Designing a nanobody against a Blautia DUF5659 protein

A tyrosine, set on a helix between two acidic side chains, is the most distinctive residue of this site on a DUF5659 domain-containing protein from Blautia. The structures here are models, so every effect on binding is a prediction rather than a measurement.

The target, possibly one domain of the protein: MQKKFQKAGLIKMNDLKLNKELYKYEDIILVTKVFSHLALIEVEEDNNYWKCRFKNCRYNTEQTELEFENYLIDYINSKGRKNDHL

The starting nanobody: QVQLQESGGGLVQPGGSLRLSCTASESLSNILIMGWYRQISGKERELVARIFIPDSLTDYSDSVKGRFTITRDNTKNTVYLQMNSLKRGDTAVYYCNARVFTGGEYQEIWGQGTQVTVSS

Modelled complex:
Amino acid sequence: MQKKFQKAGLIKMNDLKLNKELYKYEDIILVTKVFSHLALIEVEEDNNYWKCRFKNCRYNTEQTELEFENYLIDYINSKGRKNDHL
Amino acid sequence: QVQLQESGGGLVQPGGSLRLSCTASESLSNILIMGWYRQISGKERELVARIFIPDSLTDYSDSVKGRFTITRDNTKNTVYLQMNSLKRGDTAVYYCNARVFTGGEYQEIWGQGTQVTVSS
């Protein structure tokens, strides 16, 4: 109940879930280092996702997660050249 | 607020070189990505080159690979675009762009643009 209550009604959720089909671990780890001055980011493996937990965010957590993901997407696009983004 | 100042544009003959500079009003340590876009008359702005900070990954459009090089000098808060072997098709207004996360906000900042003209 305690964990379900935290997930269902009083959830303190700081996890960003990145689909393993779209994101590689090595790229995520590199970007966590880029963002180390903005947050402590812990990465855990799940069946389908890389779970990124943002701790000690210097600024708003939600905005930091958004910018982290945007940076990661831009980084991956620059490495791959051919990306399925428009 | 972060401001960007470009310089180094001008008129040059085909085959010539120019070096563009973009100086940020704040330390590059506050900048995530910095780069150059260009707008050819009648077209949308397009990526020319960008550098990811701090790991220095660089990205170039296919049309400039091997001819243009983006570099940075953190001591001057400046990013450079060395443009060699210029072609008439490189004629455009060149804009510096920065993506920053500072003051609790994500911001995308553009410079005022500098004209590069490659003509016979």

Numbering is sequential along each chain, not by an antibody scheme. Replaced residues always belong to the binder, and the residues they touch to the target. Each round modifies the working design, the best so far.

1. What follows from glutamate in place of Leu32 in CDR1 and glutamine in place of Asp59 in CDR2, when the starting nanobody has no reliable placement on the target? Predicted binding is reduced, though the comparison is uncertain because the variant cannot be placed reliably either. No contacts explain the difference, and the start remains the working design.

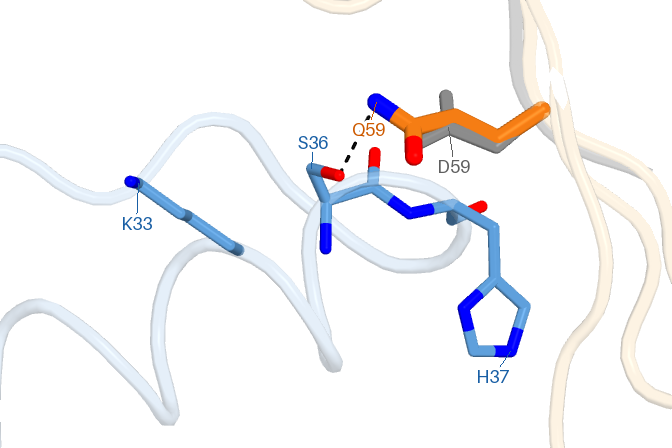
Glutamine in place of Asp59 near target Lys33, Ser36 and His37, with the old binder overlaid on the new pose (old side chain gray, new orange, target blue). Here and below, any dashes link polar atoms that lie close in one sampled model; the text counts only contacts that most of the models share.

2. How does CDR3 respond to glutamate in place of Phe101 and arginine in place of Tyr106, neither original having known contacts? The pair is predicted to be highly advantageous and is kept. Glu101 hydrogen-bonds to target His37 and lies against Leu38, while Arg106 forms a salt bridge with Glu67. These polar pairings probably help settle the loop, though their shares cannot be separated.

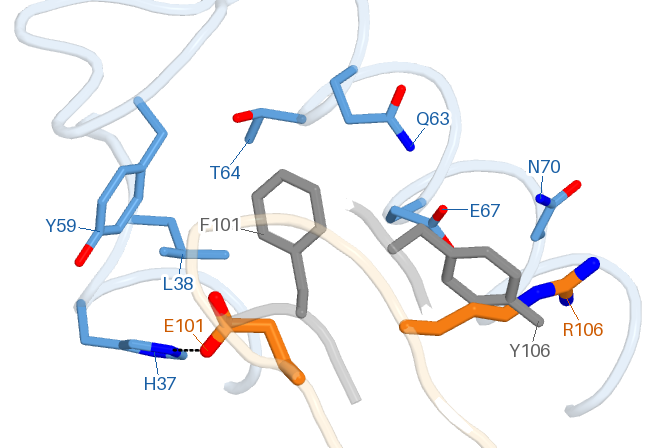
Glutamate in place of Phe101 and arginine in place of Tyr106, with target His37, Leu38 and Glu67.

3. Binder Arg50 pairs with target Asp74 and hydrogen-bonds to Ser78, close to the like-charged Arg81, while Glu101 touches His37 and Leu38. What about serine in place of Arg50 and glutamine in place of Glu101? Predicted binding is sharply reduced, and both are dropped. No dependable pose remains. Removing two charges, including a salt bridge partner, may outweigh any relief from repulsion.

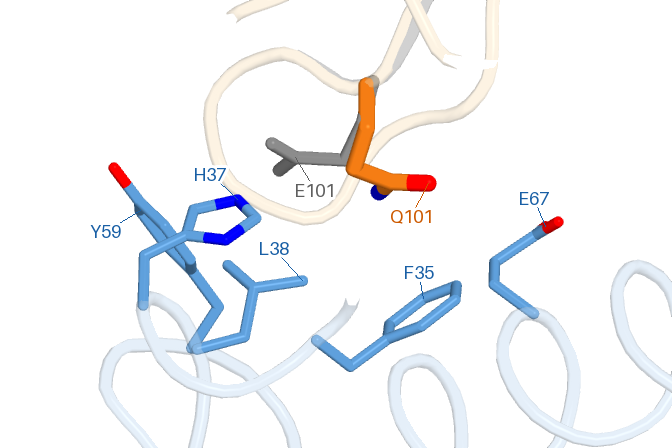
Glutamine in place of Glu101, overlaid on the earlier pose near target His37 and Leu38.

4. What comes of alanine in place of Pro54, which rests on target Val34, with aspartate in place of Ser56 and methionine in place of Thr102, which lack steady contacts? Predicted binding is greatly improved, and all three enter the working design. Ala54 only grazes Val34 and Tyr71, the other two still have no regular partner, and binder Ile53 loses a backbone hydrogen bond to Tyr71. The contacts do not explain the gain.

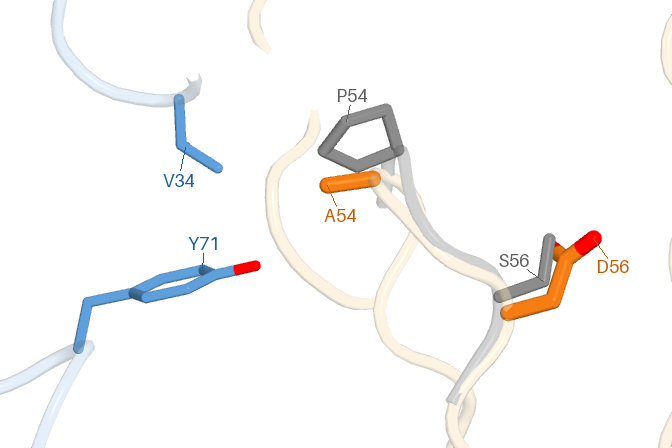
Alanine in place of Pro54 and aspartate in place of Ser56, with target Val34 and Tyr71.

5. Binder Phe52 nestles among target Tyr71, Asp74, Tyr75 and Ser78, Leu57 covers Tyr75, Ser78 and Lys79, and Glu101 meets His37 and Leu38. How do glutamine in place of Phe52, phenylalanine in place of Leu57 and isoleucine in place of Glu101 fare? The set is predicted to be severely damaging and is discarded. The binder can no longer be placed with confidence. Losing the ring beside two tyrosines is one plausible cause.

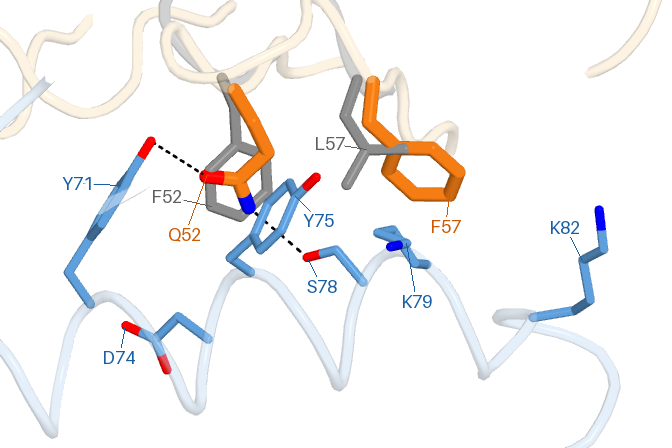
Glutamine in place of Phe52 and phenylalanine in place of Leu57, with target Tyr71, Tyr75 and Ser78.

6. What happens with tyrosine in place of Phe52, beside the target's two tyrosines, and glutamate in place of Asp55, which touches Leu30 and hydrogen-bonds to Tyr75? Predicted binding is much reduced, so neither is kept. The model finds no trustworthy pose. Both replacements preserve the general chemistry but lengthen the side chain, suggesting little spare room at one position or both.

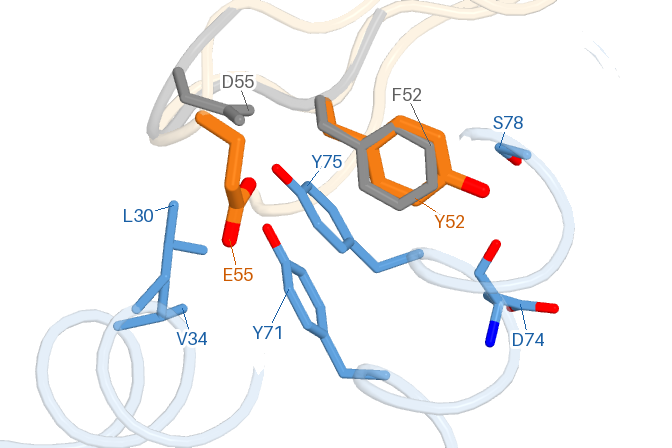
Tyrosine in place of Phe52 and glutamate in place of Asp55, overlaid on the earlier pose near target Leu30, Tyr71 and Tyr75.

7. Binder Ile53 has no steady contact, and Glu101 touches target His37 and Leu38. What is the effect of valine in place of Ile53 and phenylalanine in place of Glu101? This pair is predicted to be advantageous and is carried forward. Val53 meets Val34 and makes a backbone hydrogen bond to Tyr71. The restored Phe101 spreads across Leu38, Tyr59, Gln63, Thr64 and Glu67, and CDR1 gains packing. The broader fit probably outweighs the lost His37 bond.

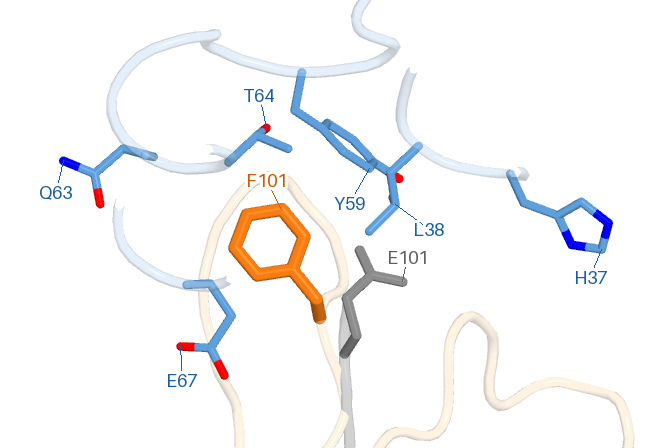
Phenylalanine in place of Glu101, with target Leu38, Tyr59, Gln63, Thr64 and Glu67.

8. What results from methionine in place of Asp55, the partner of target Leu30 and Tyr75, and lysine in place of Phe101, which fills the patch around Leu38? Predicted binding is heavily reduced, and the working design stands. The pose becomes uncertain. Methionine is a poor hydrogen-bond acceptor and lysine lacks a flat face, so either could be responsible.

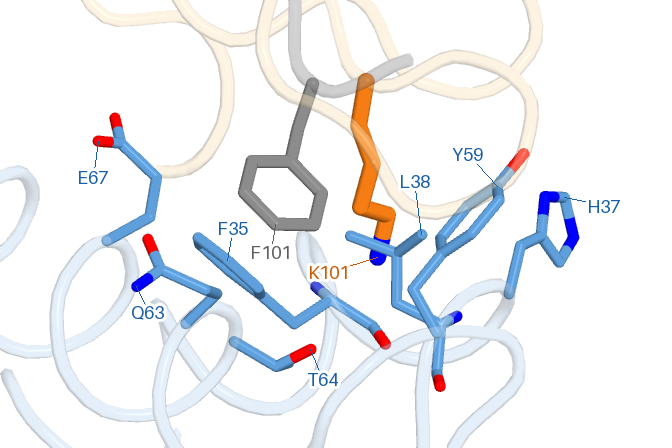
Lysine in place of Phe101, overlaid on the earlier pose near target Leu38, Tyr59 and Glu67.

9. Binder Val53 contacts target Val34 and Tyr71, while Gly103 brushes Tyr59. What of methionine in place of Val53 and phenylalanine in place of Gly103? Predicted binding is essentially unchanged, so the pair is tolerated but not adopted. Met53 keeps the backbone bond to Tyr71, binder Ala54 takes over the Val34 contact, and Phe103 hardly reaches Tyr59. The added bulk apparently finds little to grip.

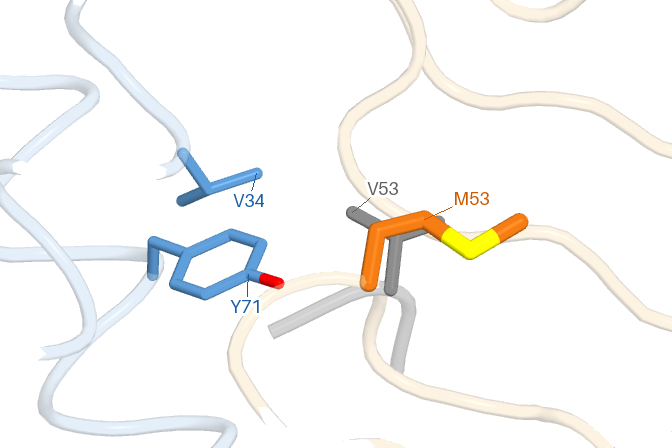
Methionine in place of Val53, with target Val34 and Tyr71.

10. Binder Leu57 lies on target Tyr75, Ser78 and Lys79, Gly103 skims Tyr59, and Arg106 pairs with Glu67. How do glutamate in place of Leu57, arginine in place of Gly103 and serine in place of Arg106 perform? Together they are predicted to be damaging and are set aside. Glu57 and the backbone of binder Thr58 hydrogen-bond to Ser78, but binder Arg50 and Asp59 stop doing so. Arg103 adds little, and Ser106 offers Glu67 only a hydrogen bond. The missing salt bridge may contribute.

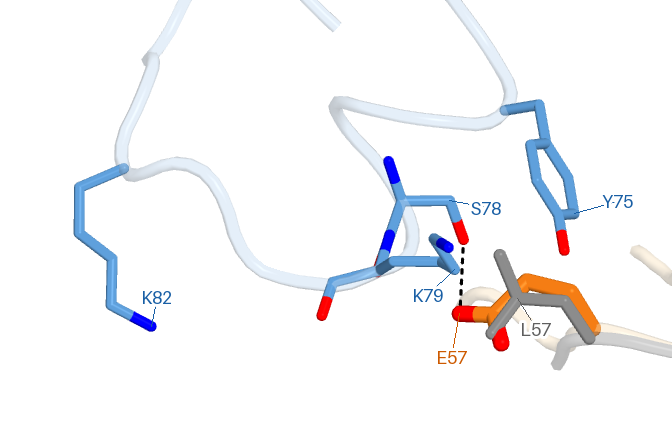
Glutamate in place of Leu57, with target Tyr75, Ser78 and Lys79.

11. Binder Asp59 bonds to target Ser78 and pairs with Arg81, and Phe101 occupies the Leu38 patch. What follows from asparagine in place of Asp59 and arginine in place of Phe101? Predicted binding is strongly reduced, and both are rejected. Asn59 holds Ser78 but loses the salt bridge. Arg101 bonds to the backbone of Val34 yet packs only against Leu38, and CDR1 sheds contacts. Both edges of the interface seem to loosen.

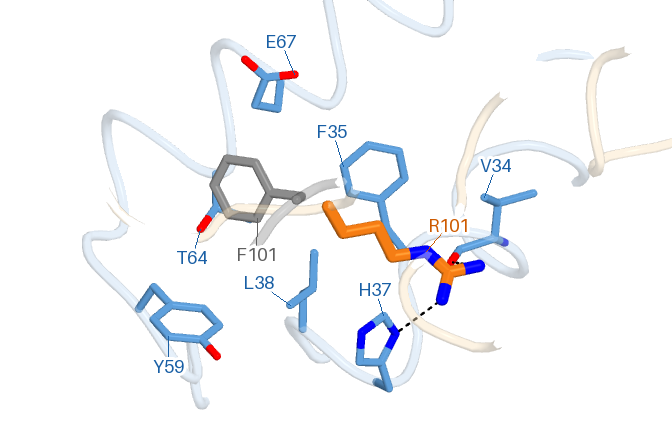
Arginine in place of Phe101, with target Val34, Leu38 and Tyr59.

12. What comes of leucine in place of Phe52, which spans target Tyr71, Asp74, Tyr75 and Ser78, and glutamate in place of Arg99, which pairs with Asp74? The combination is predicted to be damaging and goes no further. Leu52 reaches only the tyrosines, and Glu99 has no steady partner. Asp74 thus loses two neighbors and may repel the new acid.

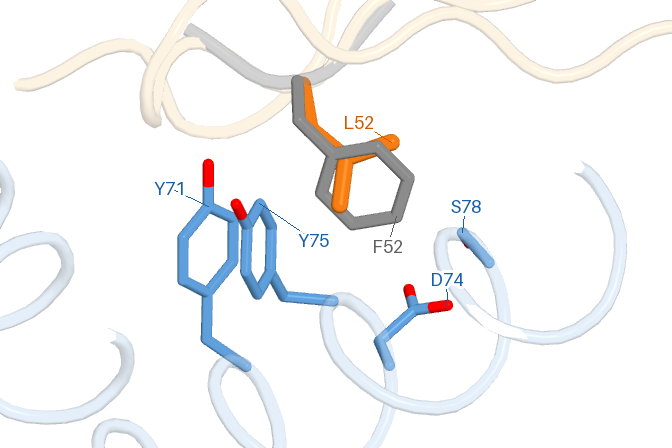
Leucine in place of Phe52, with target Tyr71, Asp74, Tyr75 and Ser78.

13. Binder Leu32 sits against target Phe35, Glu67 and Tyr71, and Arg106 pairs with Glu67. What happens with threonine in place of Leu32 and lysine in place of Arg106? Predicted binding is reduced, leaving the working design as it is. Thr32 retains Tyr71, including a backbone hydrogen bond, but trades Phe35 and Glu67 for Val34. Lys106 touches Glu67 without a salt bridge. Both probably have too little reach.

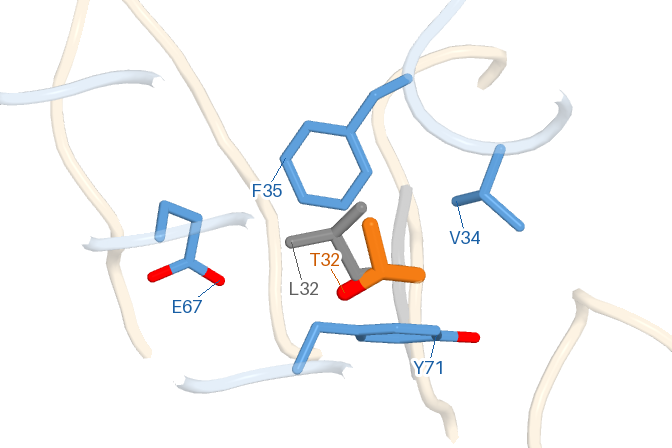
Threonine in place of Leu32, with target Val34, Phe35, Glu67 and Tyr71.

14. Binder Asn30 touches target Leu38, Val53 meets Val34 and Tyr71, and Asp56 has no regular partner. How do serine in place of Asn30, isoleucine in place of Val53 and glycine in place of Asp56 fare? They are predicted to be damaging and are not retained. Ser30 merely brushes His37, and Gly56 makes no steady contact. Ile53 just grazes Tyr71, without the backbone bond, perhaps because its branched bulk shifts the loop.

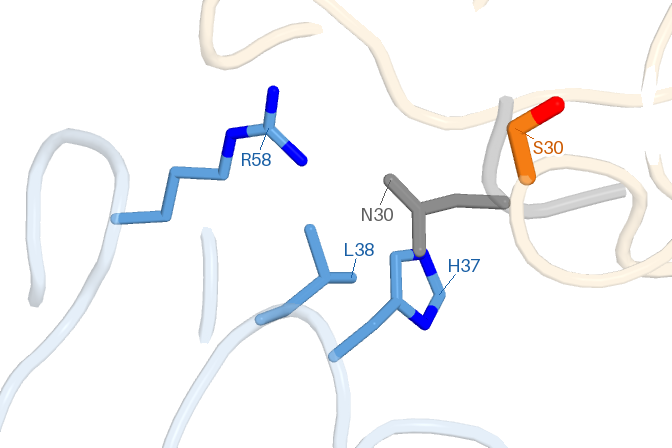
Serine in place of Asn30, with target His37, Leu38 and Arg58.

15. What results from asparagine in place of Leu57, which covers target Tyr75, Ser78 and Lys79, and lysine in place of Arg106, the partner of Glu67? Predicted binding is reduced, and both are discarded. Asn57 keeps Tyr75 and bonds to Ser78, while binder Arg50 and Asp59 again lose that serine. Lys106 forms no salt bridge. A polar residue at 57 may compete with its own neighbors.

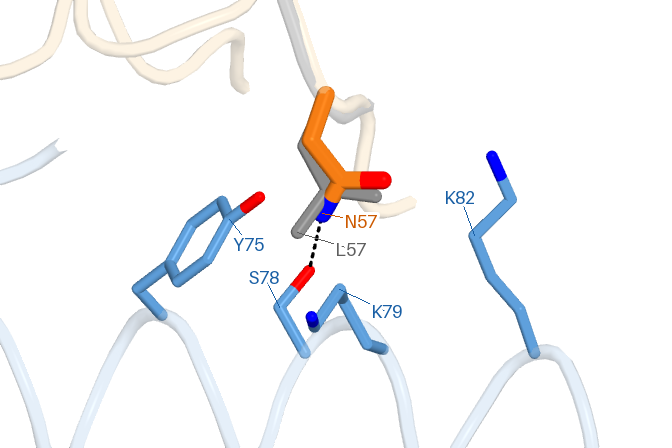
Asparagine in place of Leu57, with target Tyr75, Ser78 and Lys79.

16. What is the effect of leucine in place of Phe52, on the target's tyrosine-bearing helix, with alanine in place of Gly104, which skims Tyr59 and Gln63? This pairing is predicted to be damaging and is dropped. Leu52 again misses Asp74 and Ser78, binder Asp55 loses Tyr75, and Ala104 scarcely meets Gln63. The recurring loss of packing suggests that leucine underfills the ring's space.

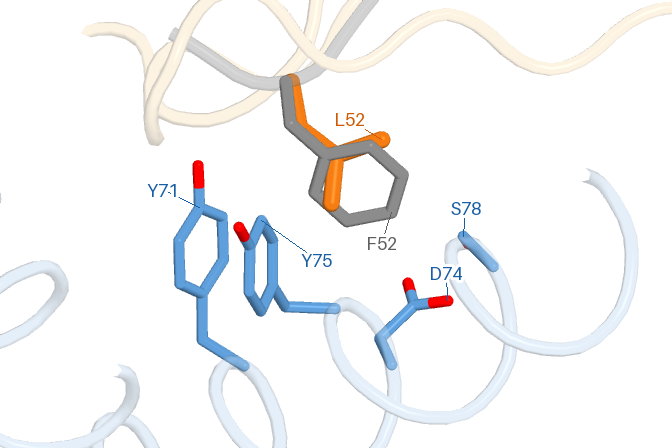
Leucine in place of Phe52, with target Tyr71, Asp74, Tyr75 and Ser78.

The best design comes from round 7. It carries Val53, Ala54, Asp56, Met102 and Arg106, has a confidently modeled interface, and shows greatly improved predicted binding over the start.

Its sequence: QVQLQESGGGLVQPGGSLRLSCTASESLSNILIMGWYRQISGKERELVARIFVADDLTDYSDSVKGRFTITRDNTKNTVYLQMNSLKRGDTAVYYCNARVFMGGERQEIWGQGTQVTVSS

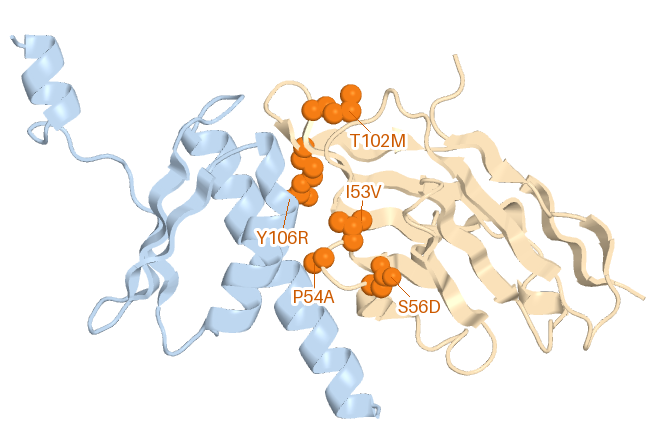
The final complex, with the target pale blue, the binder pale orange and side chains that differ from the start as orange spheres.

The predictions favor a binder that surrounds target Tyr71 with nonpolar side chains, from Leu32, Ile33, Phe52, Val53 and Ala54, and offers it backbone hydrogen bonds from positions 32, 53 and 54. Target Tyr75 suits the binder's short, acidic Asp55 and nonpolar Leu57, while the patch around Leu38 suits the flat ring of Phe101. Complementary charges complete the modeled interface: binder Arg50 and Arg99 face Asp74, Arg106 faces Glu67, and Asp59 faces Arg81.

The predictions disfavor removing those charges, using lysine at 106, shortening Leu32, replacing Phe52, making position 57 polar or putting a positive charge at 101. Because every round combines replacements, these preferences are inferences rather than isolated effects.